The target is a bacterial HPr family phosphocarrier protein.

Target sequence: MPRARVTIQRGAGLHARPAAEFVKLANRFTASTKVRLNGRQADAKSILGILGLGANGGAEVELEVEGEDAEPALAALRDFLETPTE

Starting nanobody, numbered sequentially along the chain like the target: EVQLQASGGGLVQAGGSLRLSCAASGRTSDIYRMAWFRQAPGKEREFVTAIMTVVGLTSYTDSVKGRFTISRDNAKNTVYLEMNSLKPEDTAVYYCATPDPTKPGGRRSPEGYAYWGQGTQVTVSS

Folding the sequences together gives this model.
């Protein structure tokens, strides 16, 4: 089961538009993704769940991905979180 | 496996424009980022630009900002590089590349990319 710890490099973290883009990305894959922060977790495909995490820039989250396309899903989601906004 | 086909190079005068294409085939569902690198004679391959193909987020090396634009057509699994205001310093072989999702690496270094197209020559005369 692929997992990664990812430091969010986007200044806005997972709020507002970045959260919507992250959820859109997660929905491109059939794999399910859990995002964990500070003992809380959310389904990466749930906009309300992701917003409820309260993940700020600089936060370290754990991604756990399960499914046939789990490896490209994890890679894409990690890449999104680790790519600084310019 | 992913196969990449780069095209669109040529000879142009300084100040001119070119449009490069990179078409992907094979396991295109694995593609989440596509990048352009270039290599001038006697130099190492250097990062030019990349696009996160699902969300459309772009990045550029400083020397091409404002002159080059990367874009995508996901229905065709193709990215484009529009190069405007070309300078002799832009002369190079241009390569497109995608990472292997199982081997994470640097986003702006050639070592972070597993699949490469054959190059297309861009020559800018003064």

All structures and binding outcomes here are computational predictions, and none comes from an experiment.

## Variant 1: R107Y

Problem: How should R107Y rank against the reference, initially the starting nanobody, in binding the target?

Solution: Below the reference, in the prediction. In the binder's CDR3, R107 forms salt bridges with target D79 and E82 and a hydrogen bond to T83. Tyrosine only rests against T83. Removing a positive charge from beside two acidic residues probably explains the decline.

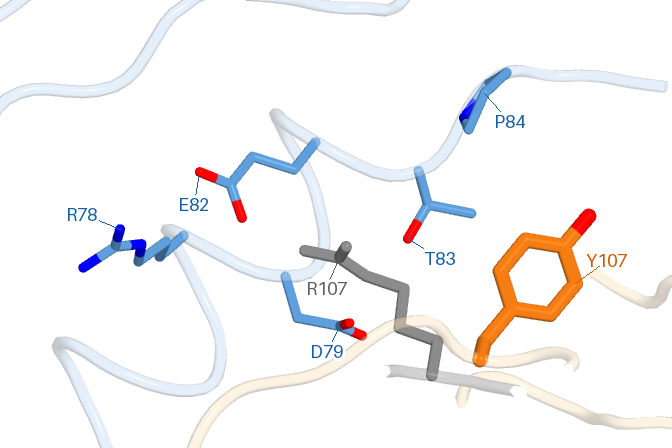
R107Y beside target D79, E82 and T83, with the old side chain in gray, the new one in orange and target residues in blue. The close-ups each come from a single predicted structure, whose polar contacts are dashed; the text goes by what most predictions agree on, which may be fewer bonds.

## Variant 2: P101L

Problem: I'm tempted to drop P101L from the panel. Would that mean missing a better binder?

Solution: No, it is predicted to bind about the same. Proline in CDR3 lies against target P72, and leucine reaches E71 as well. The binder's T102 loses its own contact with E71, however, so the changes may cancel. P101 stays.

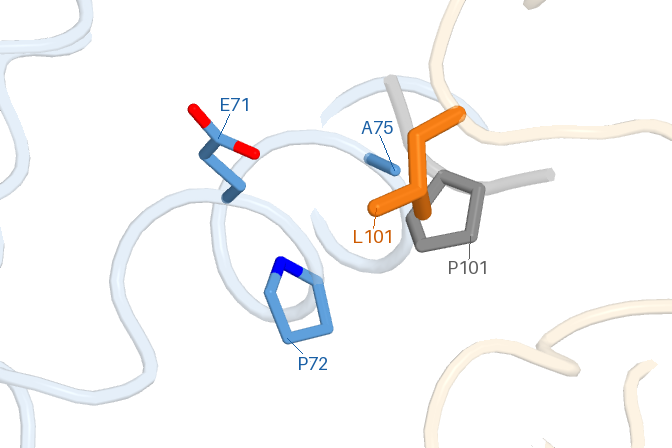
P101L with target E71, P72 and A75.

## Variant 3: M52T

Problem: Is complex formation with the target favoured or disfavoured by M52T?

Solution: Neither; predicted binding is about level. M52 in CDR2 packs against target D79 and F80, while the shorter threonine only grazes D79. That packing seems to contribute little, but with no gain the reference keeps methionine.

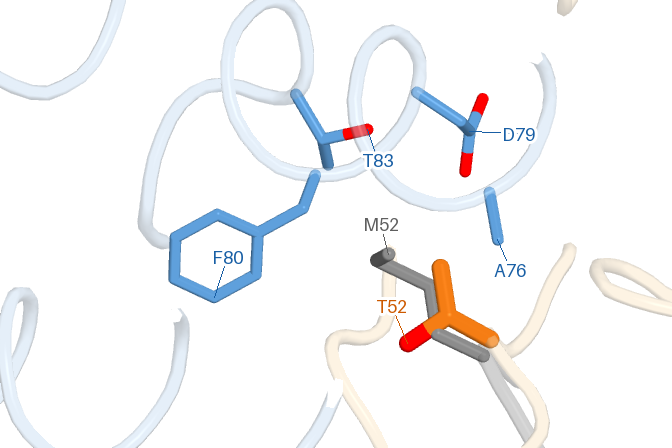
M52T with target D79 and F80.

## Variant 4: M52F, P104V, R107E

Problem: Where should a variant combining M52F, P104V and R107E rank?

Solution: Far below the reference in predicted binding, with no reliable placement on the target. R107E puts a negative charge where arginine paired with target D79 and E82, making repulsion plausible. But M52F also adds a rigid ring near target F80, and P104V alters CDR3 near target R78, so the blame cannot be assigned.

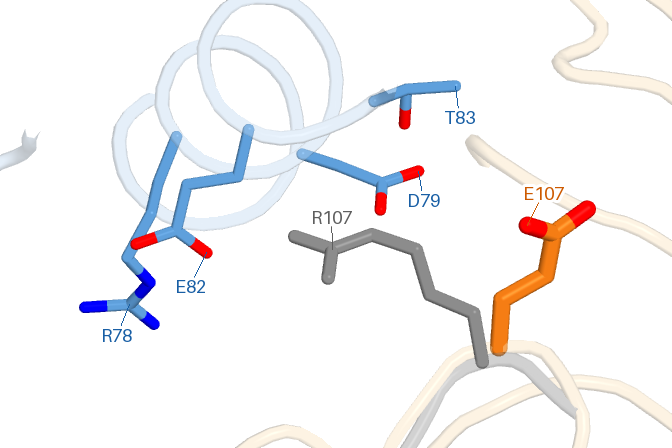
R107E near target D79 and E82, with the variant laid onto the earlier design's pose.

## Variant 5: R33H, V55I, R108E

Problem: Would leaving out the variant with R33H, V55I and R108E mean missing a better binder?

Solution: No, drop it; predicted binding declines. R33 in CDR1 gives up its salt bridge to target D79, and R108 in CDR3 its bridge to target E86. Neither new residue makes a lasting contact, and the binder's R107 also lets go of target E82. In CDR2, I55 adds target K24 and L25 to valine's contact with F80. The lost charge pairs may outweigh that packing, though no replacement is tested alone.

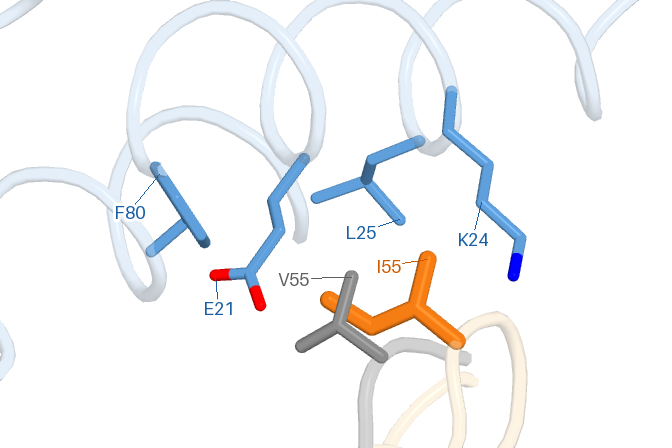
V55I with target K24, L25 and F80.

## Variant 6: R107K

Problem: Does R107K favour or disfavour formation of the complex?

Solution: It is predicted to favour it. Lysine keeps both salt bridges, to target D79 and E82, and packs against both residues. Arginine's hydrogen bond to target T83 goes, but the binder's R33 now supplies one. Unlike tyrosine, lysine preserves the charge, and its slimmer tip may fit the site better than arginine's. This variant becomes the reference.

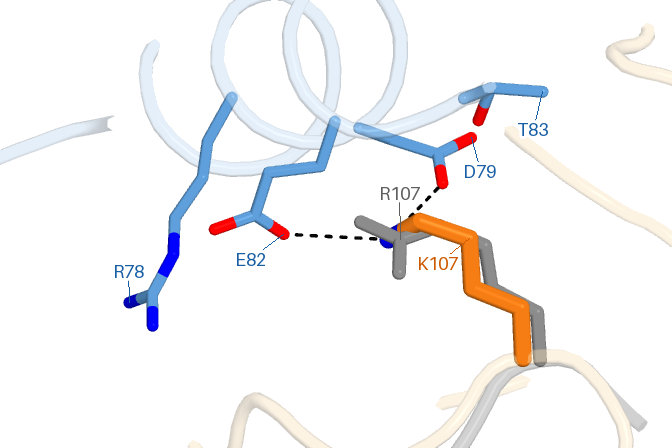
R107K with target D79, E82 and T83.

## Variant 7: V55L

Problem: How should V55L rank against the new reference?

Solution: Above it, as modelled. In the reference, V55 contacts target L25. Leucine extends one carbon further and reaches K24 too, a residue whose long aliphatic stem can support nonpolar packing. Better coverage of this helix seems to outweigh the loss of the hydrogen bond from binder R33 to target T83. V55L is carried forward.

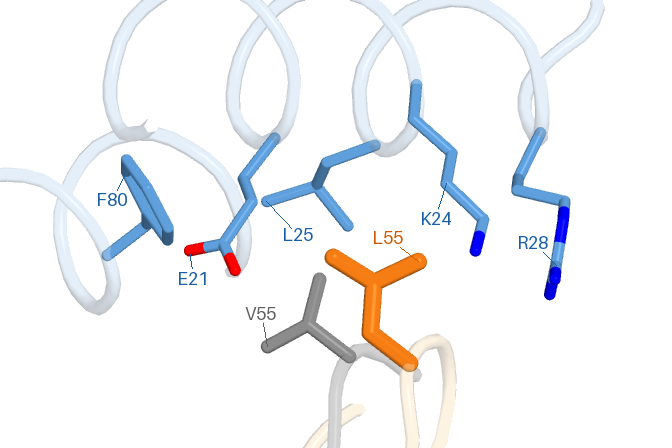
V55L with target K24, L25 and R28.

## Variant 8: L55F

Problem: If I drop L55F from the panel, do I miss a better binder?

Solution: No, predicted binding falls sharply. Leucine sits against target K24 and L25, whereas the phenylalanine variant has no dependable bound pose. A flat, rigid ring may fit poorly where a branched chain fits, but there are no new contacts to check that against.

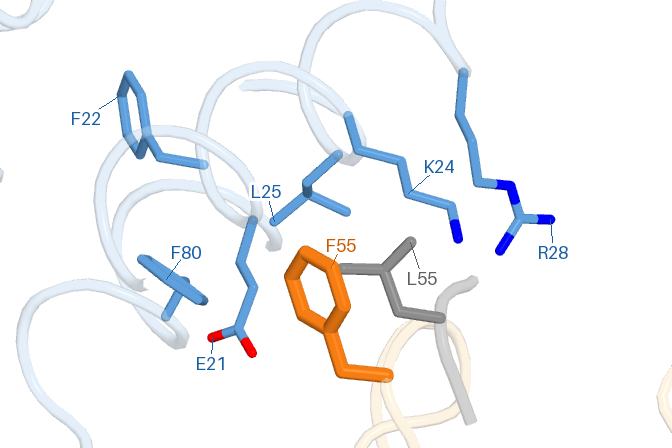
L55F with target K24, L25 and F80.

## Variant 9: D30Y, R33S, L57Q

Problem: Is complex formation favoured or disfavoured by D30Y, R33S and L57Q together?

Solution: Strongly disfavoured in the model, which leaves the pose uncertain. R33S removes the side chain that pairs with target D79, and L57Q makes the CDR2 residue lying on target F80 polar. D30Y enlarges a CDR1 residue that only brushes target P72. The first two are the likelier culprits, but their effects are not separated.

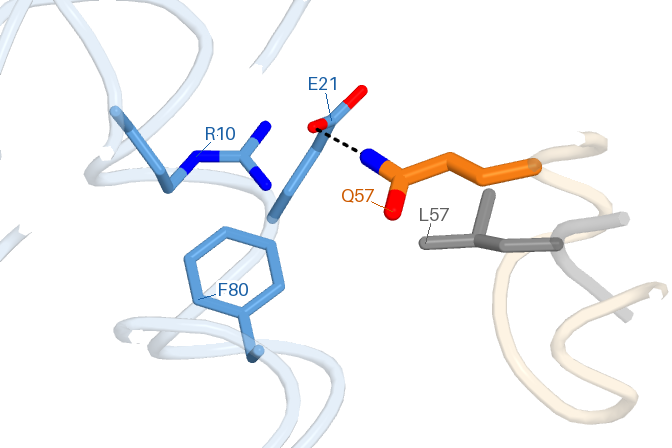
L57Q with target R10, E21 and F80.

## Variant 10: L55W

Problem: Should L55W rank above, below or level with the reference?

Solution: Below it in predicted binding. Tryptophan trades leucine's contacts with target K24 and L25 for R10 and F80, and the binder's L57 loses its contact with F80. The ring appears to settle elsewhere at its neighbour's expense. Since it fares less badly than the smaller phenylalanine, size alone cannot explain this position.

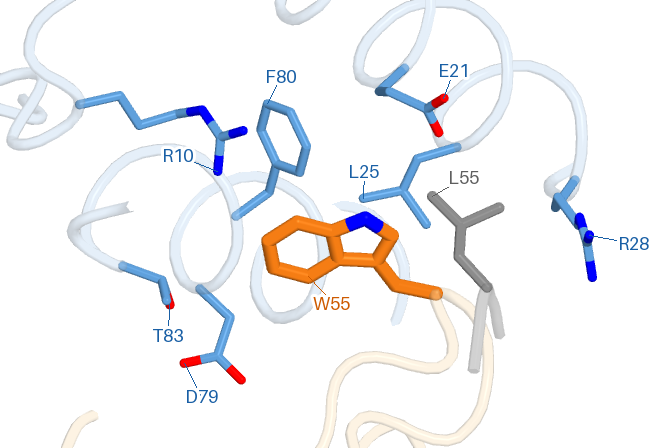
L55W with target R10, L25 and F80.

## Variant 11: L55M

Problem: I'm tempted to drop L55M. Would I be giving up a better binder?

Solution: No, it is expected to bind less well. Methionine keeps the contact with target L25 but misses K24. It is nonpolar and close to leucine in volume, which suggests that leucine's branched shape matters. L55 stays.

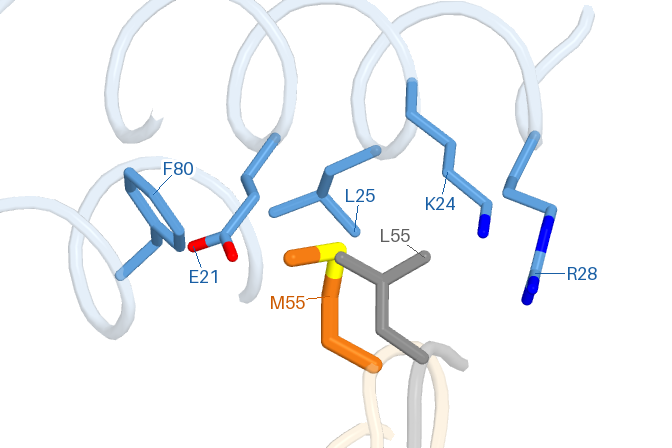
L55M with target K24 and L25.

## Variant 12: Y32W

Problem: Is the complex favoured or disfavoured by Y32W?

Solution: Disfavoured, by prediction. Like tyrosine, tryptophan at this CDR1 position covers target A75, A76 and D79, and it adds a hydrogen bond to D79. Elsewhere, the backbone of binder V54 loses its hydrogen bond to target R28. The larger ring may shift the binder, since the local contacts alone do not account for the decline.

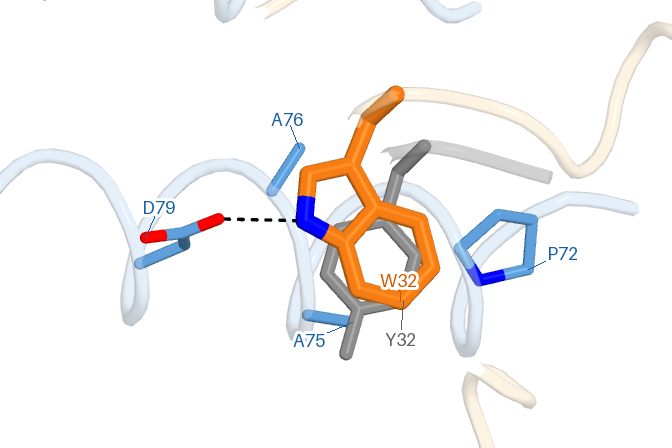
Y32W with target A75, A76 and D79.

## Variant 13: P101Y

Problem: How should P101Y be ranked against the reference?

Solution: Below it, in the calculation. P101 now only skims target E71, P72 and A75. Tyrosine packs against E71 while the binder's T102 loses that contact, and binder R33 regains its hydrogen bond to target T83. Leucine made a similar trade at E71 without penalty, so these contacts leave the result unexplained.

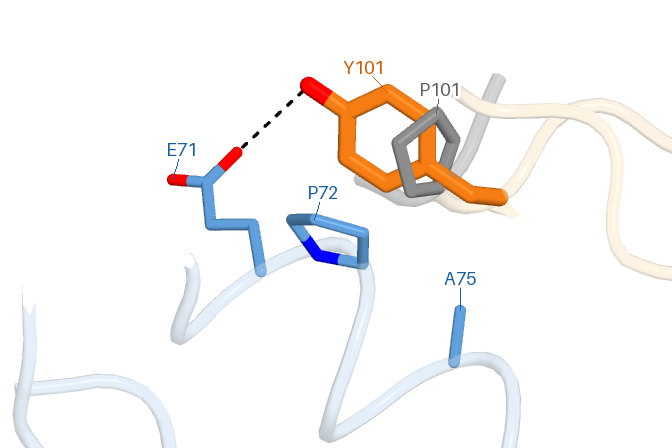
P101Y with target E71, P72 and A75.

## Variant 14: V54D, L55F, L57I

Problem: Would dropping the variant with V54D, L55F and L57I cost the panel a better binder?

Solution: No, it is predicted to bind far worse and cannot be placed with confidence. V54D puts a charge where valine nestles against target L25, R28 and F29, and L57I reshapes the side chain on target F80. L55F causes a large decline by itself, so little can be learned about the other two.

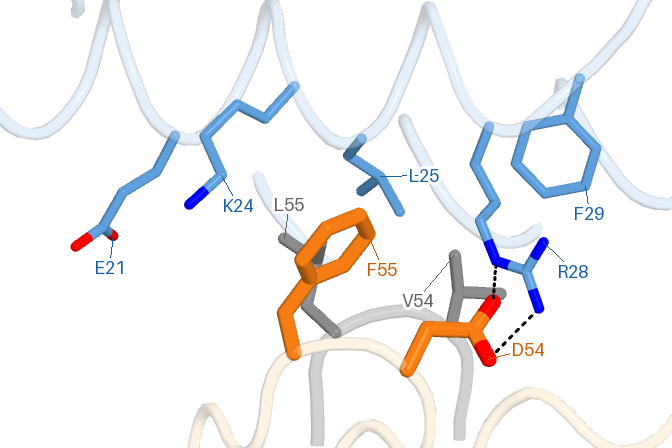
L55F and V54D with target K24, L25, R28 and F29.

## Variant 15: P104G

Problem: Is complex formation with the target favoured or disfavoured by P104G?

Solution: Favoured, according to the model. Proline packs against target R78, whereas glycine only lightly touches R78 and E82. Binder R33 recovers its hydrogen bond to target T83, and binder L55 gains contact with target R28. Packing is lost between binder M52 and target D79, and between binder T102 and target E71. Glycine may free CDR3 to let the whole binder seat better. This variant becomes the reference.

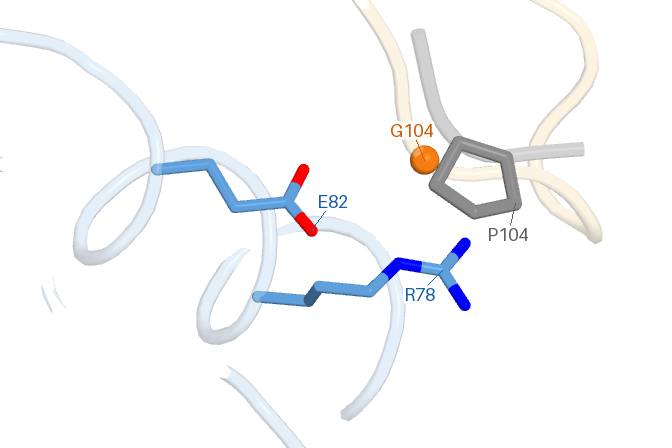
P104G near target R78 and E82, with the old binder laid onto the new pose.

## Variant 16: T102S

Problem: Where should T102S rank relative to the reference?

Solution: Below it in predicted binding. Threonine makes only marginal contact with target R78, and serine with E71 and R78. Binder M52 returns to target D79, while binder L55 loses target R28. The direct contacts explain little, though threonine's extra methyl group may help shape CDR3. T102 stays.

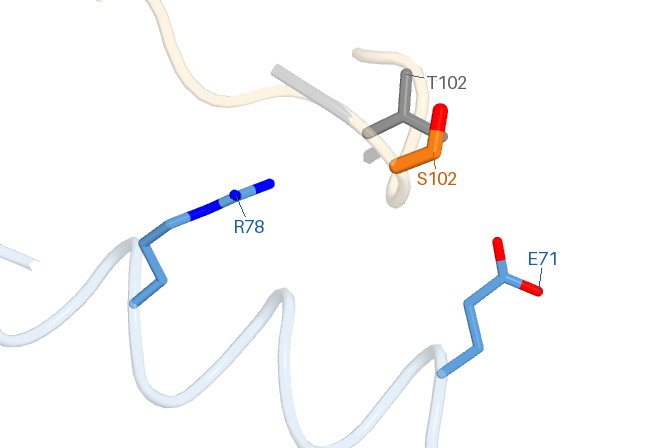
T102S with target E71 and R78.

## Variant 17: Y32P, G106N, R108N

Problem: I'm tempted to drop the variant with Y32P, G106N and R108N. Would that mean missing a better binder?

Solution: Yes, keep it; it is predicted to bind better. P32 retains only target D79 of tyrosine's three partners. In CDR3, where G106 had no stable contact, N106 hydrogen-bonds to target Q9 and packs against P84. N108 also rests on P84, giving up arginine's salt bridge with target E86. Binder K107 loses its salt bridge to target D79 but gains a hydrogen bond between its backbone and that of target E82, while binder R33 adds packing on D79. A closer fit of CDR3 may underlie the gain, but no single replacement can be credited. All three are kept.

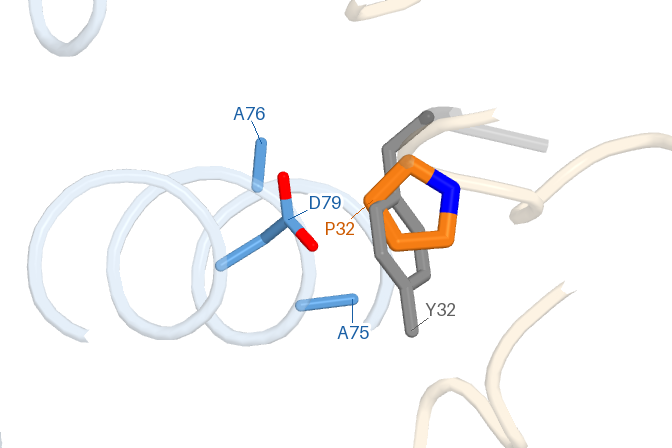
Y32P with target A75, A76 and D79.

## The final design

The best design carries Y32P, V55L, P104G, G106N, R107K and R108N. It has a confidently modelled interface and is predicted to bind far better than the starting nanobody.

Final sequence: EVQLQASGGGLVQAGGSLRLSCAASGRTSDIPRMAWFRQAPGKEREFVTAIMTVLGLTSYTDSVKGRFTISRDNAKNTVYLEMNSLKPEDTAVYYCATPDPTKGGNKNSPEGYAYWGQGTQVTVSS

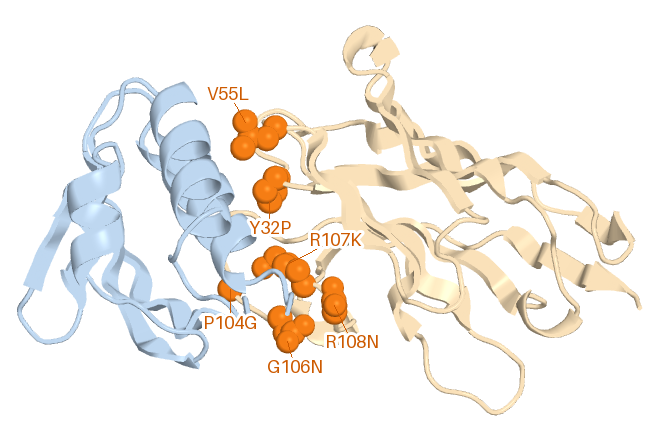
The whole final complex, with the target in pale blue, the binder in pale orange and side chains that differ from the start as orange spheres.

## What the target wants from a binder

The predictions favour positive charge facing target D79 and E82. In the final design, binder R33 pairs with D79 and K107 with E82. At 107, lysine does better than arginine, and tyrosine does worse. Every variant that removes either charge declines, although R33 is only ever changed alongside other residues.

On the nonpolar patch around target L25 and F80, the models favour aliphatic CDR2 side chains: V54, L55 and L57. The evidence is firmest at binder position 55, where leucine beats valine, methionine, tryptophan and phenylalanine. Position 52 tolerates threonine in place of methionine.

In CDR3, the predictions favour glycine over proline at 104 and threonine over serine at 102. The final loop makes backbone hydrogen bonds from T102 and K103 to target R78, and from G105 and K107 to target E82. Binder N106 and N108 lie against target P84, and are supported only as a set with P32.

The predictions argue against aromatic rings at binder positions 55, 101 and 107, and against tryptophan at 32, even where the larger side chain adds a contact.